# Mutating a minibinder against MGME1

The target is human mitochondrial genome maintenance exonuclease 1 (MGME1, UniProt Q9BQP7).

Target sequence: VPQNWFPIFNPERSDKPNASDPSVPLKIPLQRNVIPSVTRVLQQTMTKQQVFLLERWKQRMILELGEDGFKEYTSNVFLQGKRFHEALESILSPQETLKERDENLLKSGYIESVQHILKDVSGVRALESAVQHETLNYIGLLDCVAEYQGKLCVIDWKTSEKPKPFIQSTFDNPLQVVAYMGAMNHDTNYSFQVQCGLIVVAYKDGSPAHPHFMDAELCSQYWTKWLLRLEEYTEKKKNQ

Starting binder sequence: SKTEVIVYIWFEGDSPEELFKAIRRLVEKAEELAKKLGATVTVVWLLEGDEVFIFIEVKGVPEEVRKELAKRLAEEAKKLAEELGLKVEIEVYTKS

Structure prediction before any mutation:
Amino acid sequence: VPQNWFPIFNPERSDKPNASDPSVPLKIPLQRNVIPSVTRVLQQTMTKQQVFLLERWKQRMILELGEDGFKEYTSNVFLQGKRFHEALESILSPQETLKERDENLLKSGYIESVQHILKDVSGVRALESAVQHETLNYIGLLDCVAEYQGKLCVIDWKTSEKPKPFIQSTFDNPLQVVAYMGAMNHDTNYSFQVQCGLIVVAYKDGSPAHPHFMDAELCSQYWTKWLLRLEEYTEKKKNQ
Amino acid sequence: SKTEVIVYIWFEGDSPEELFKAIRRLVEKAEELAKKLGATVTVVWLLEGDEVFIFIEVKGVPEEVRKELAKRLAEEAKKLAEELGLKVEIEVYTKS
């Protein structure tokens, strides 16, 4: 049980944006400072078991590809993920048209993979937008806030390459989503809150992406786990 | 004094739907067995492409019960892989 428990939801906020909301999704700029990011907290609080699993996976990949092949593979996976997020931001922005975009960003299996999900996404309220939890002192950059099948969600997009995908931080995908959610719900740059999450796993070959919906109860459960990770991070920094 | 029985399960397949079914059914089985045997389980999973990594830590009961739960989870994982057409690797890690 975390010593410094804090609620993920803000009862003083509406879970619906105001009717007078701007037609352009929010994009709060990320400002780097001394407070930690969500991803840094998660990376620096990995359990020994998580490190063991990741190391085992790395060794299997190195056996298959060689060390140089593994380095190239992971670099390409990272680049593909960045390009995917850029393409999604472009597609979901109401001010941009496809004519104004780099068409090569839009031609990927990952974008094909999410098409059926995007048909259920509407009411985009934020894209690639910074969040800060001023009380708990952490920051993040959320991918998207939009309605999915009628429910307002923090949406996190993930790439997965067939046949041999791996990303070290994806063990903690639900924690990342709820950390962004909790920060947003208490961030003065936002006037509304979100109680649901969605993790969308897109595939390189264009196979239909898999959505993982997180209702408010599941988000609350993962929020407690996030608070423990944040507490562990804070304690480690005290002992440095 | 800490619980150190861990089940690592790796599934591989070319159907994301079957991989998610495997995750869901294994988590449900883990929770069912934990409730029946009075244990606590923590499940962490990662889905990347055609691979799923699942880590299950078993706590809160004597070592023999933790090993029995781990054995049943390994058996369930093999059953799911066969049923869903997935490749599987399983490792039970025990630390005293």

All structures and binding effects described here come from computation rather than measurement.

## 1. What do Thr42 to Lys and Val44 to Ile do for the binder?

The pair is predicted to be neutral. These mutations add a positive charge and a little hydrophobic bulk to the second strand, but the binder has no reliable placement on the target with or without them. The starting design remains the current lead.

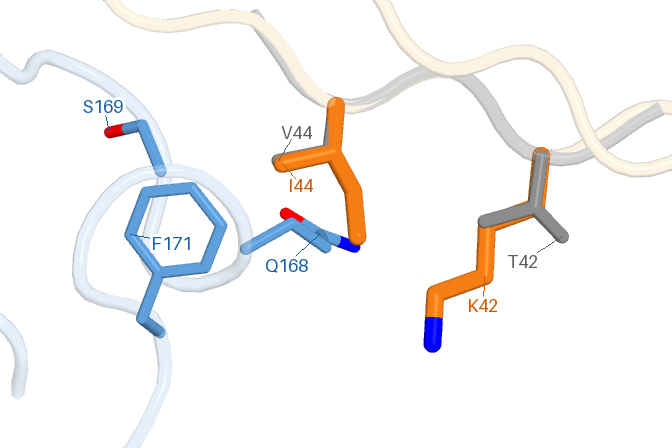
Val44 to Ile and Thr42 to Lys near target Gln168, Ser169 and Phe171, with the old binder laid onto the new pose; old side chains are gray, new ones orange and target residues blue. These views use one predicted model apiece and draw its polar contacts as dashes; a bond that most other predictions lack is treated as absent in the text.

## 2. How does the binder fare with Arg24 to Glu and Val44 to Ile?

The computed effect is neutral. Reversing a charge on the first helix while enlarging position 44 leaves the pose uncertain, so there are no dependable contacts to compare. The pair is set aside.

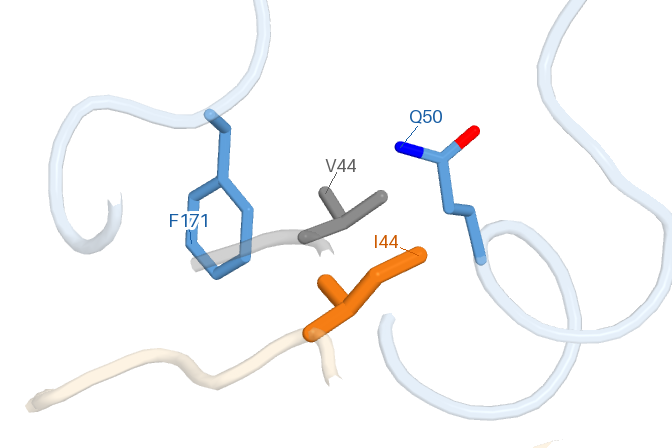
Val44 to Ile, shown with target Gln50 and Phe171.

## 3. What does Val44 to Ile do on its own?

Alone, it is also predicted to be neutral. An extra methylene group on the binder's second strand does not settle how it meets the target, and the starting design is retained.

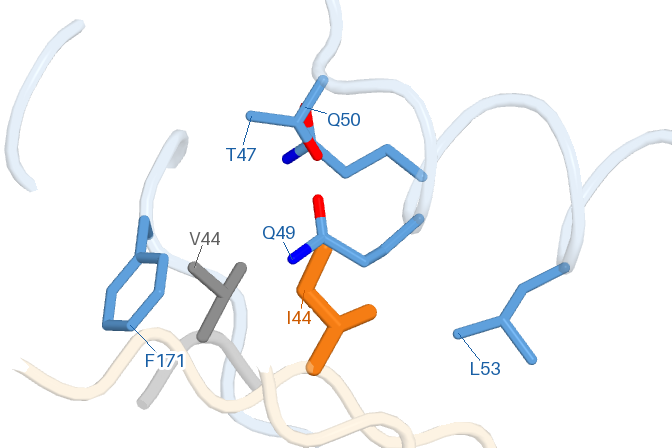
Val44 to Ile, shown with target Thr47, Gln49, Gln50, Leu53 and Phe171.

## 4. What follows from Ile6 to Glu and Arg24 to Glu?

This step is computed to be strongly favorable and becomes the current lead. A well-defined pose emerges, in which binder Glu6, on the first strand, forms a salt bridge with target Lys236, while binder Glu24 pairs with target Lys71.

Charge complementarity is a likely reason: isoleucine cannot offset a lysine's charge, and arginine would repel it. Glu24 did not help alongside Ile44 in step 2, which hints that Glu6 matters, but neither glutamate is tested alone.

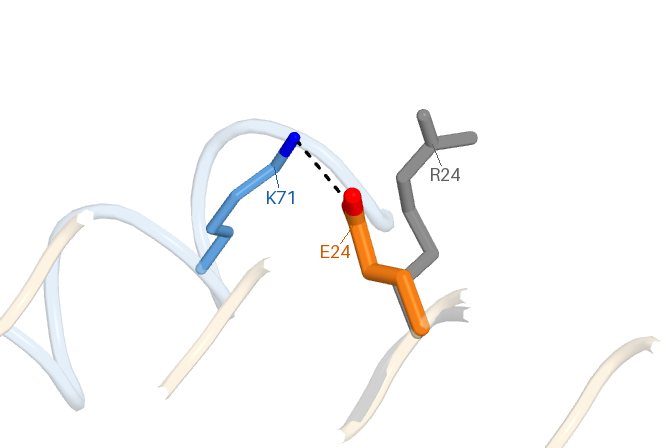
Arg24 to Glu beside target Lys71, with the old binder laid onto the new pose.

## 5. How do Glu6 to Leu, Thr42 to Arg and Val44 to Met combine?

Together they are predicted to be strongly deleterious. In the current lead, binder Glu6 pairs with target Lys236, binder Thr42 grazes target Val51 and Glu55, and binder Val44 rests against target Val51, Leu54 and Glu55. The mutant has no dependable pose. Leucine cannot keep the salt bridge, and the longer side chains at 42 and 44 may crowd the target helix. All three mutations are dropped.

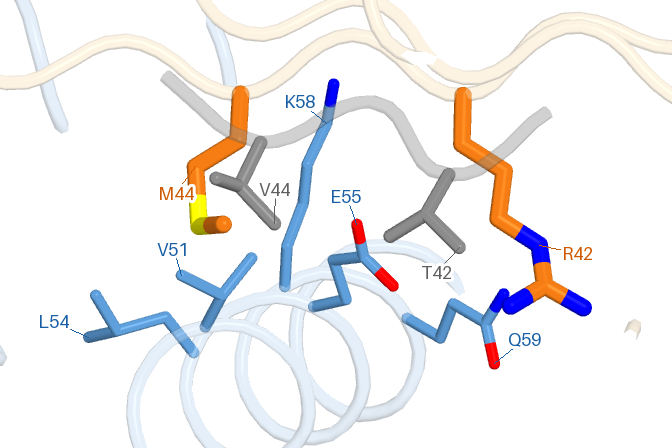
Val44 to Met and Thr42 to Arg, with target Val51, Leu54, Glu55, Lys58 and Gln59.

## 6. What happens with Gly49 to Ile, Asp50 to Val, Glu57 to Asp and Tyr93 to Asn?

The computed result is strongly unfavorable, and the current lead stands. Beforehand, binder Tyr93 on the fourth strand hydrogen-bonds to target Gln44 and lies against it and target Lys236, Lys237 and Gln240. Binder loop residues Gly49 and Asp50 skim target Phe78 and Lys82, while binder Glu57 has no lasting contact.

Afterward, the pose is uncertain. Losing the broad tyrosine ring is a plausible cause, but so is putting branched hydrophobic residues into a loop that may need glycine's flexibility.

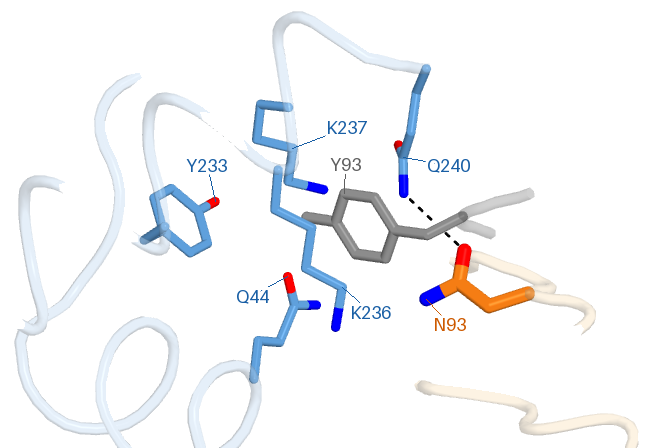
Tyr93 to Asn, with target Gln44, Tyr233, Lys236, Lys237 and Gln240.

## 7. What comes of Trp10 to Ala, Asp14 to Gln, Phe20 to Gln and Glu91 to Trp?

This set is predicted to be strongly deleterious and is discarded. In the current lead, binder Trp10 lies against target Arg40 and Gln44 and hydrogen-bonds to Gln43. Binder Phe20 leans on target Lys71, and binder Asp14 brushes target Lys82. Binder Glu91 makes a salt bridge with target Lys237 and a hydrogen bond with Gln240.

The mutant sits differently: its Trp91 meets target Phe52 and Arg56, its Ala10 just reaches that arginine, and neither new glutamine holds a contact. Removing aromatic surface and a complementary charge together probably undermines the earlier pose.

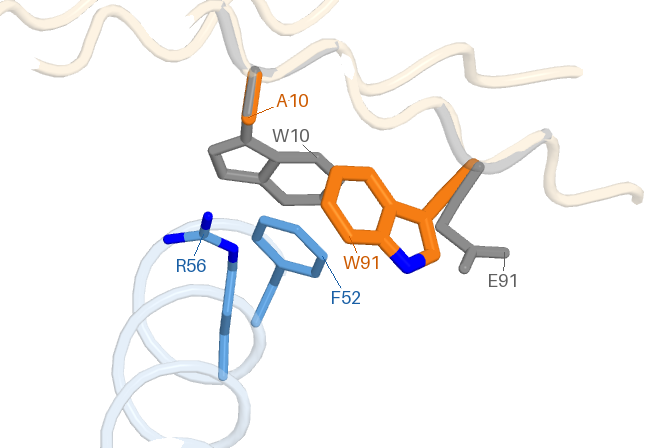
Glu91 to Trp and Trp10 to Ala near target Phe52 and Arg56, with the old binder laid onto the new pose.

## 8. What is the effect of Glu28 to Lys, Thr42 to Lys, Leu46 to Trp and Leu47 to Ile?

The combination is predicted to be slightly beneficial, and all four mutations enter the current lead. On the binder's second strand, Trp46 reaches target Met46 as well as Leu54, which the leucine already met. Binder Ile47 keeps the contact with target Thr74 and Phe78, binder Lys42 only grazes target Val51, and helix position 28 has no regular partner before or after.

Elsewhere, binder Trp10 gains packing against target Gln43 and the backbone of binder Trp45 hydrogen-bonds to target Lys58, while binder Phe55 loses contact with target Val51. Wider hydrophobic coverage by Trp46 may explain the small gain, although no variant isolates it.

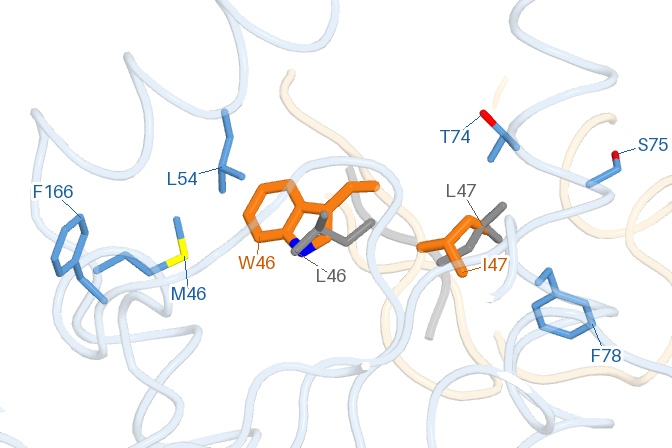
Leu47 to Ile and Leu46 to Trp, with target residues including Met46, Leu54, Thr74 and Phe78.

## 9. What does Ile47 to Leu change?

Reverting this binder position is computed to be neutral. Either side chain sits against target Thr74 and Phe78, suggesting that this patch accepts both aliphatic shapes. Other contacts shift to little net effect: binder Ser1 gains a hydrogen bond to target Lys48, for example, while binder Glu48 loses its bond to target Gln43. Ile47 stays.

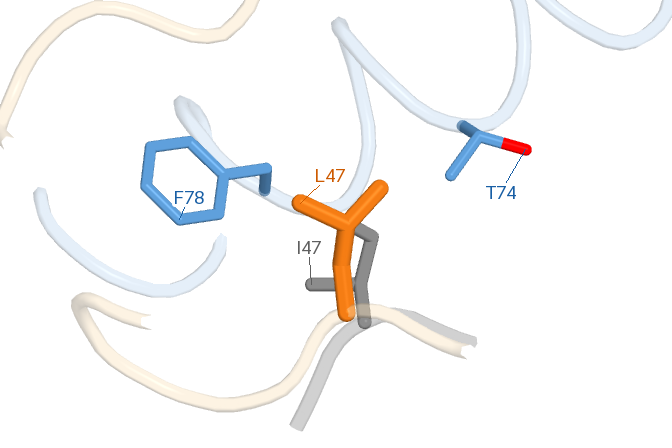
Ile47 to Leu, with target Thr74 and Phe78.

## 10. How does the binder respond to Trp45 to Tyr?

The prediction is neutral. Like tryptophan, tyrosine rests against target Lys58 and Phe70, so a smaller aromatic ring appears sufficient. The backbone hydrogen bond to Lys58 disappears, while, among other shifts, binder Lys42 gains a salt bridge with target Glu55. The current lead keeps Trp45.

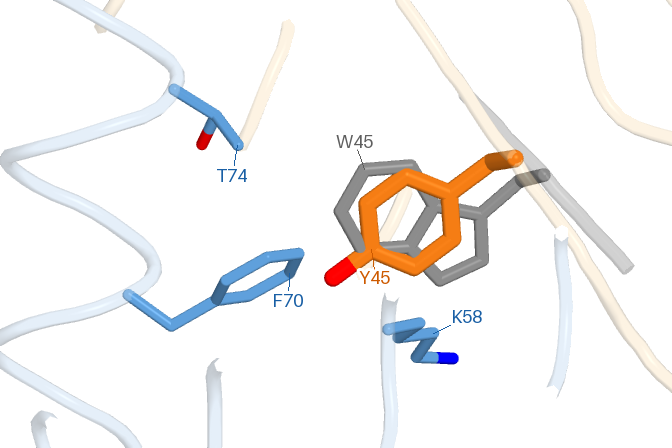
Trp45 to Tyr, with target Lys58, Phe70 and Thr74.

## 11. What do Val65 to Glu, Arg66 to Leu and Thr94 to Val do together?

They are predicted to be neutral, and the set is not adopted. Binder positions 65 and 66, on the second helix, have no persistent target contact in either form, and Val94 on the fourth strand comes just within reach of target Asn239. Gains elsewhere, such as a salt bridge from binder Asp50 to target Lys82, come with losses, including the packing of binder Tyr93 against target Gln44.

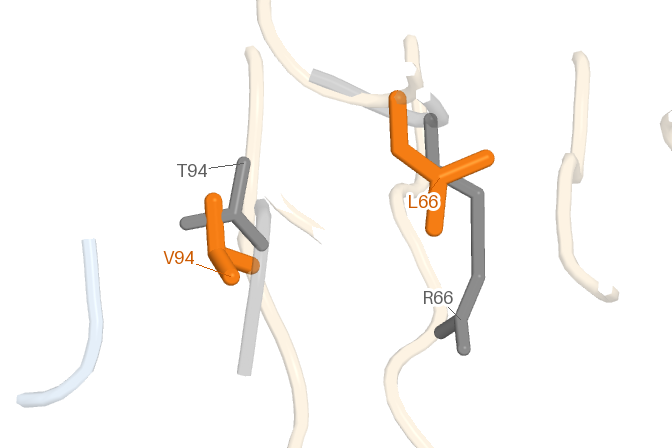
Thr94 to Val and Arg66 to Leu, with no target residue close enough to be drawn.

## 12. What about just Val65 to Glu and Arg66 to Leu?

This pair is computed to be favorable and joins the current lead. The contacts do not explain why: neither residue engages the target consistently, and the contacts that binder Trp10 and Trp45 gained in step 8 are lost. An effect on the binder's own helix is possible. Since this variant differs from that of step 11 only at position 94, threonine appears preferable to valine in this setting.

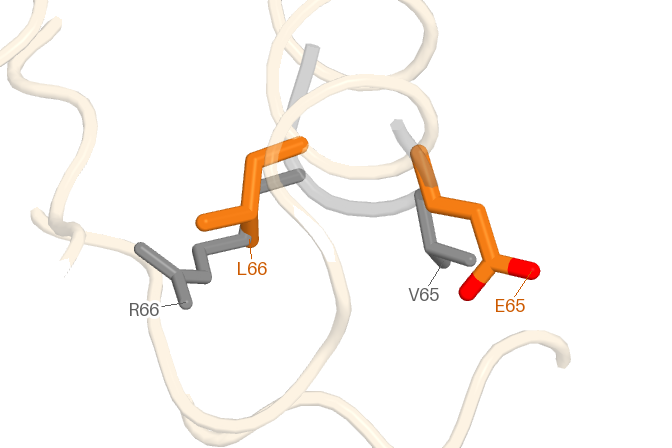
Val65 to Glu and Arg66 to Leu, with no target residue near enough to be shown.

## 13. How do Glu68 to Lys, Glu76 to Met and Thr94 to Val fare?

Their predicted effect is neutral, so none is carried forward. Binder positions 68 and 76, both on the second helix, find no regular partner on the target before or after. Threonine and valine at 94 each make only glancing contact with target Asn239. Any cost of valine cannot be separated here from the helix mutations.

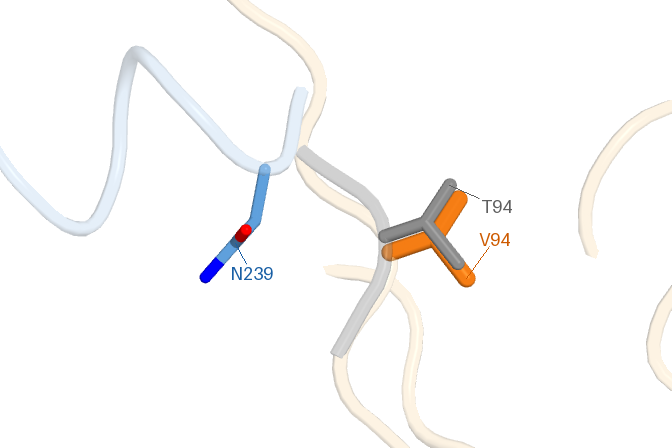
Thr94 to Val, with target Asn239.

## 14. What does Pro16 to Ser do?

This single mutation is predicted to be strongly deleterious. Binder Pro16, on the first helix, nestles against target Ser75, Phe78 and Leu79, whereas the serine variant cannot be placed with confidence. The small, polar serine probably fails to replace the ring's nonpolar surface, and it may also loosen the start of the helix. Pro16 is kept.

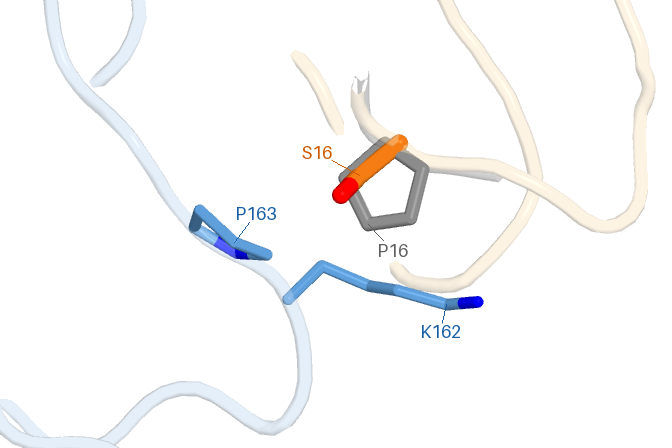
Pro16 to Ser near target Lys162 and Pro163, with the old binder laid onto the new pose.

## What does this target want from a binder?

The best design overall comes from step 12, and its predicted binding is far more favorable than that of the start. It carries Glu6 and Glu24 from step 4, Lys28, Lys42, Trp46 and Ile47 from step 8, and Glu65 and Leu66 from step 12.

Final binder sequence: SKTEVEVYIWFEGDSPEELFKAIERLVKKAEELAKKLGATVKVVWWIEGDEVFIFIEVKGVPEEELKELAKRLAEEAKKLAEELGLKVEIEVYTKS

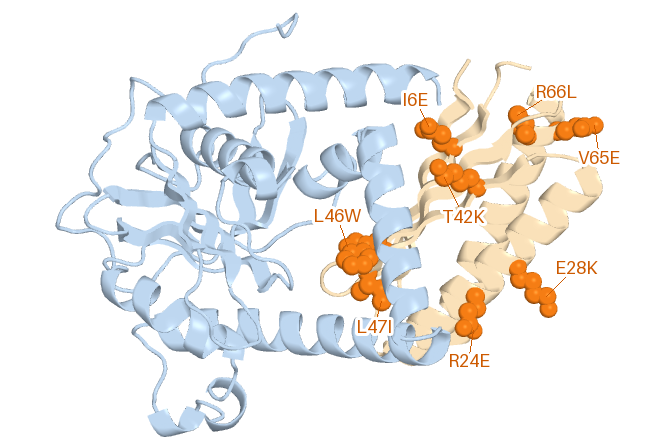
The whole final complex, with the target pale blue, the binder pale orange and side chains that differ from the start as orange spheres.

The predictions favor acidic side chains facing the target's basic helices. Binder Glu6 and Glu24, which arrive together with the largest gain, pair with target Lys236 and Lys71. In the final model, binder Asp14 also pairs with target Lys82, binder Glu51 and Glu89 with target Arg40, and binder Glu91 with target Lys237.

They also favor nonpolar residues around target Phe78, supplied by binder Pro16, Leu19 and Ile47. Proline at 16 has the clearest individual support, while leucine serves about as well as isoleucine at 47. Aromatic rings cover much of the remaining interface: binder Tyr8, Trp10 and Tyr93 gather around target Gln44, binder Phe20 meets target Lys71, and binder Trp46 now lies against target Trp57. Binder position 45 can present either tryptophan or tyrosine to target Lys58 and Phe70.

The predictions argue against serine at binder position 16 and against combinations that strip away Glu6, Tyr93, or Trp10, Phe20 and Glu91, although the separate costs within those combinations remain unknown.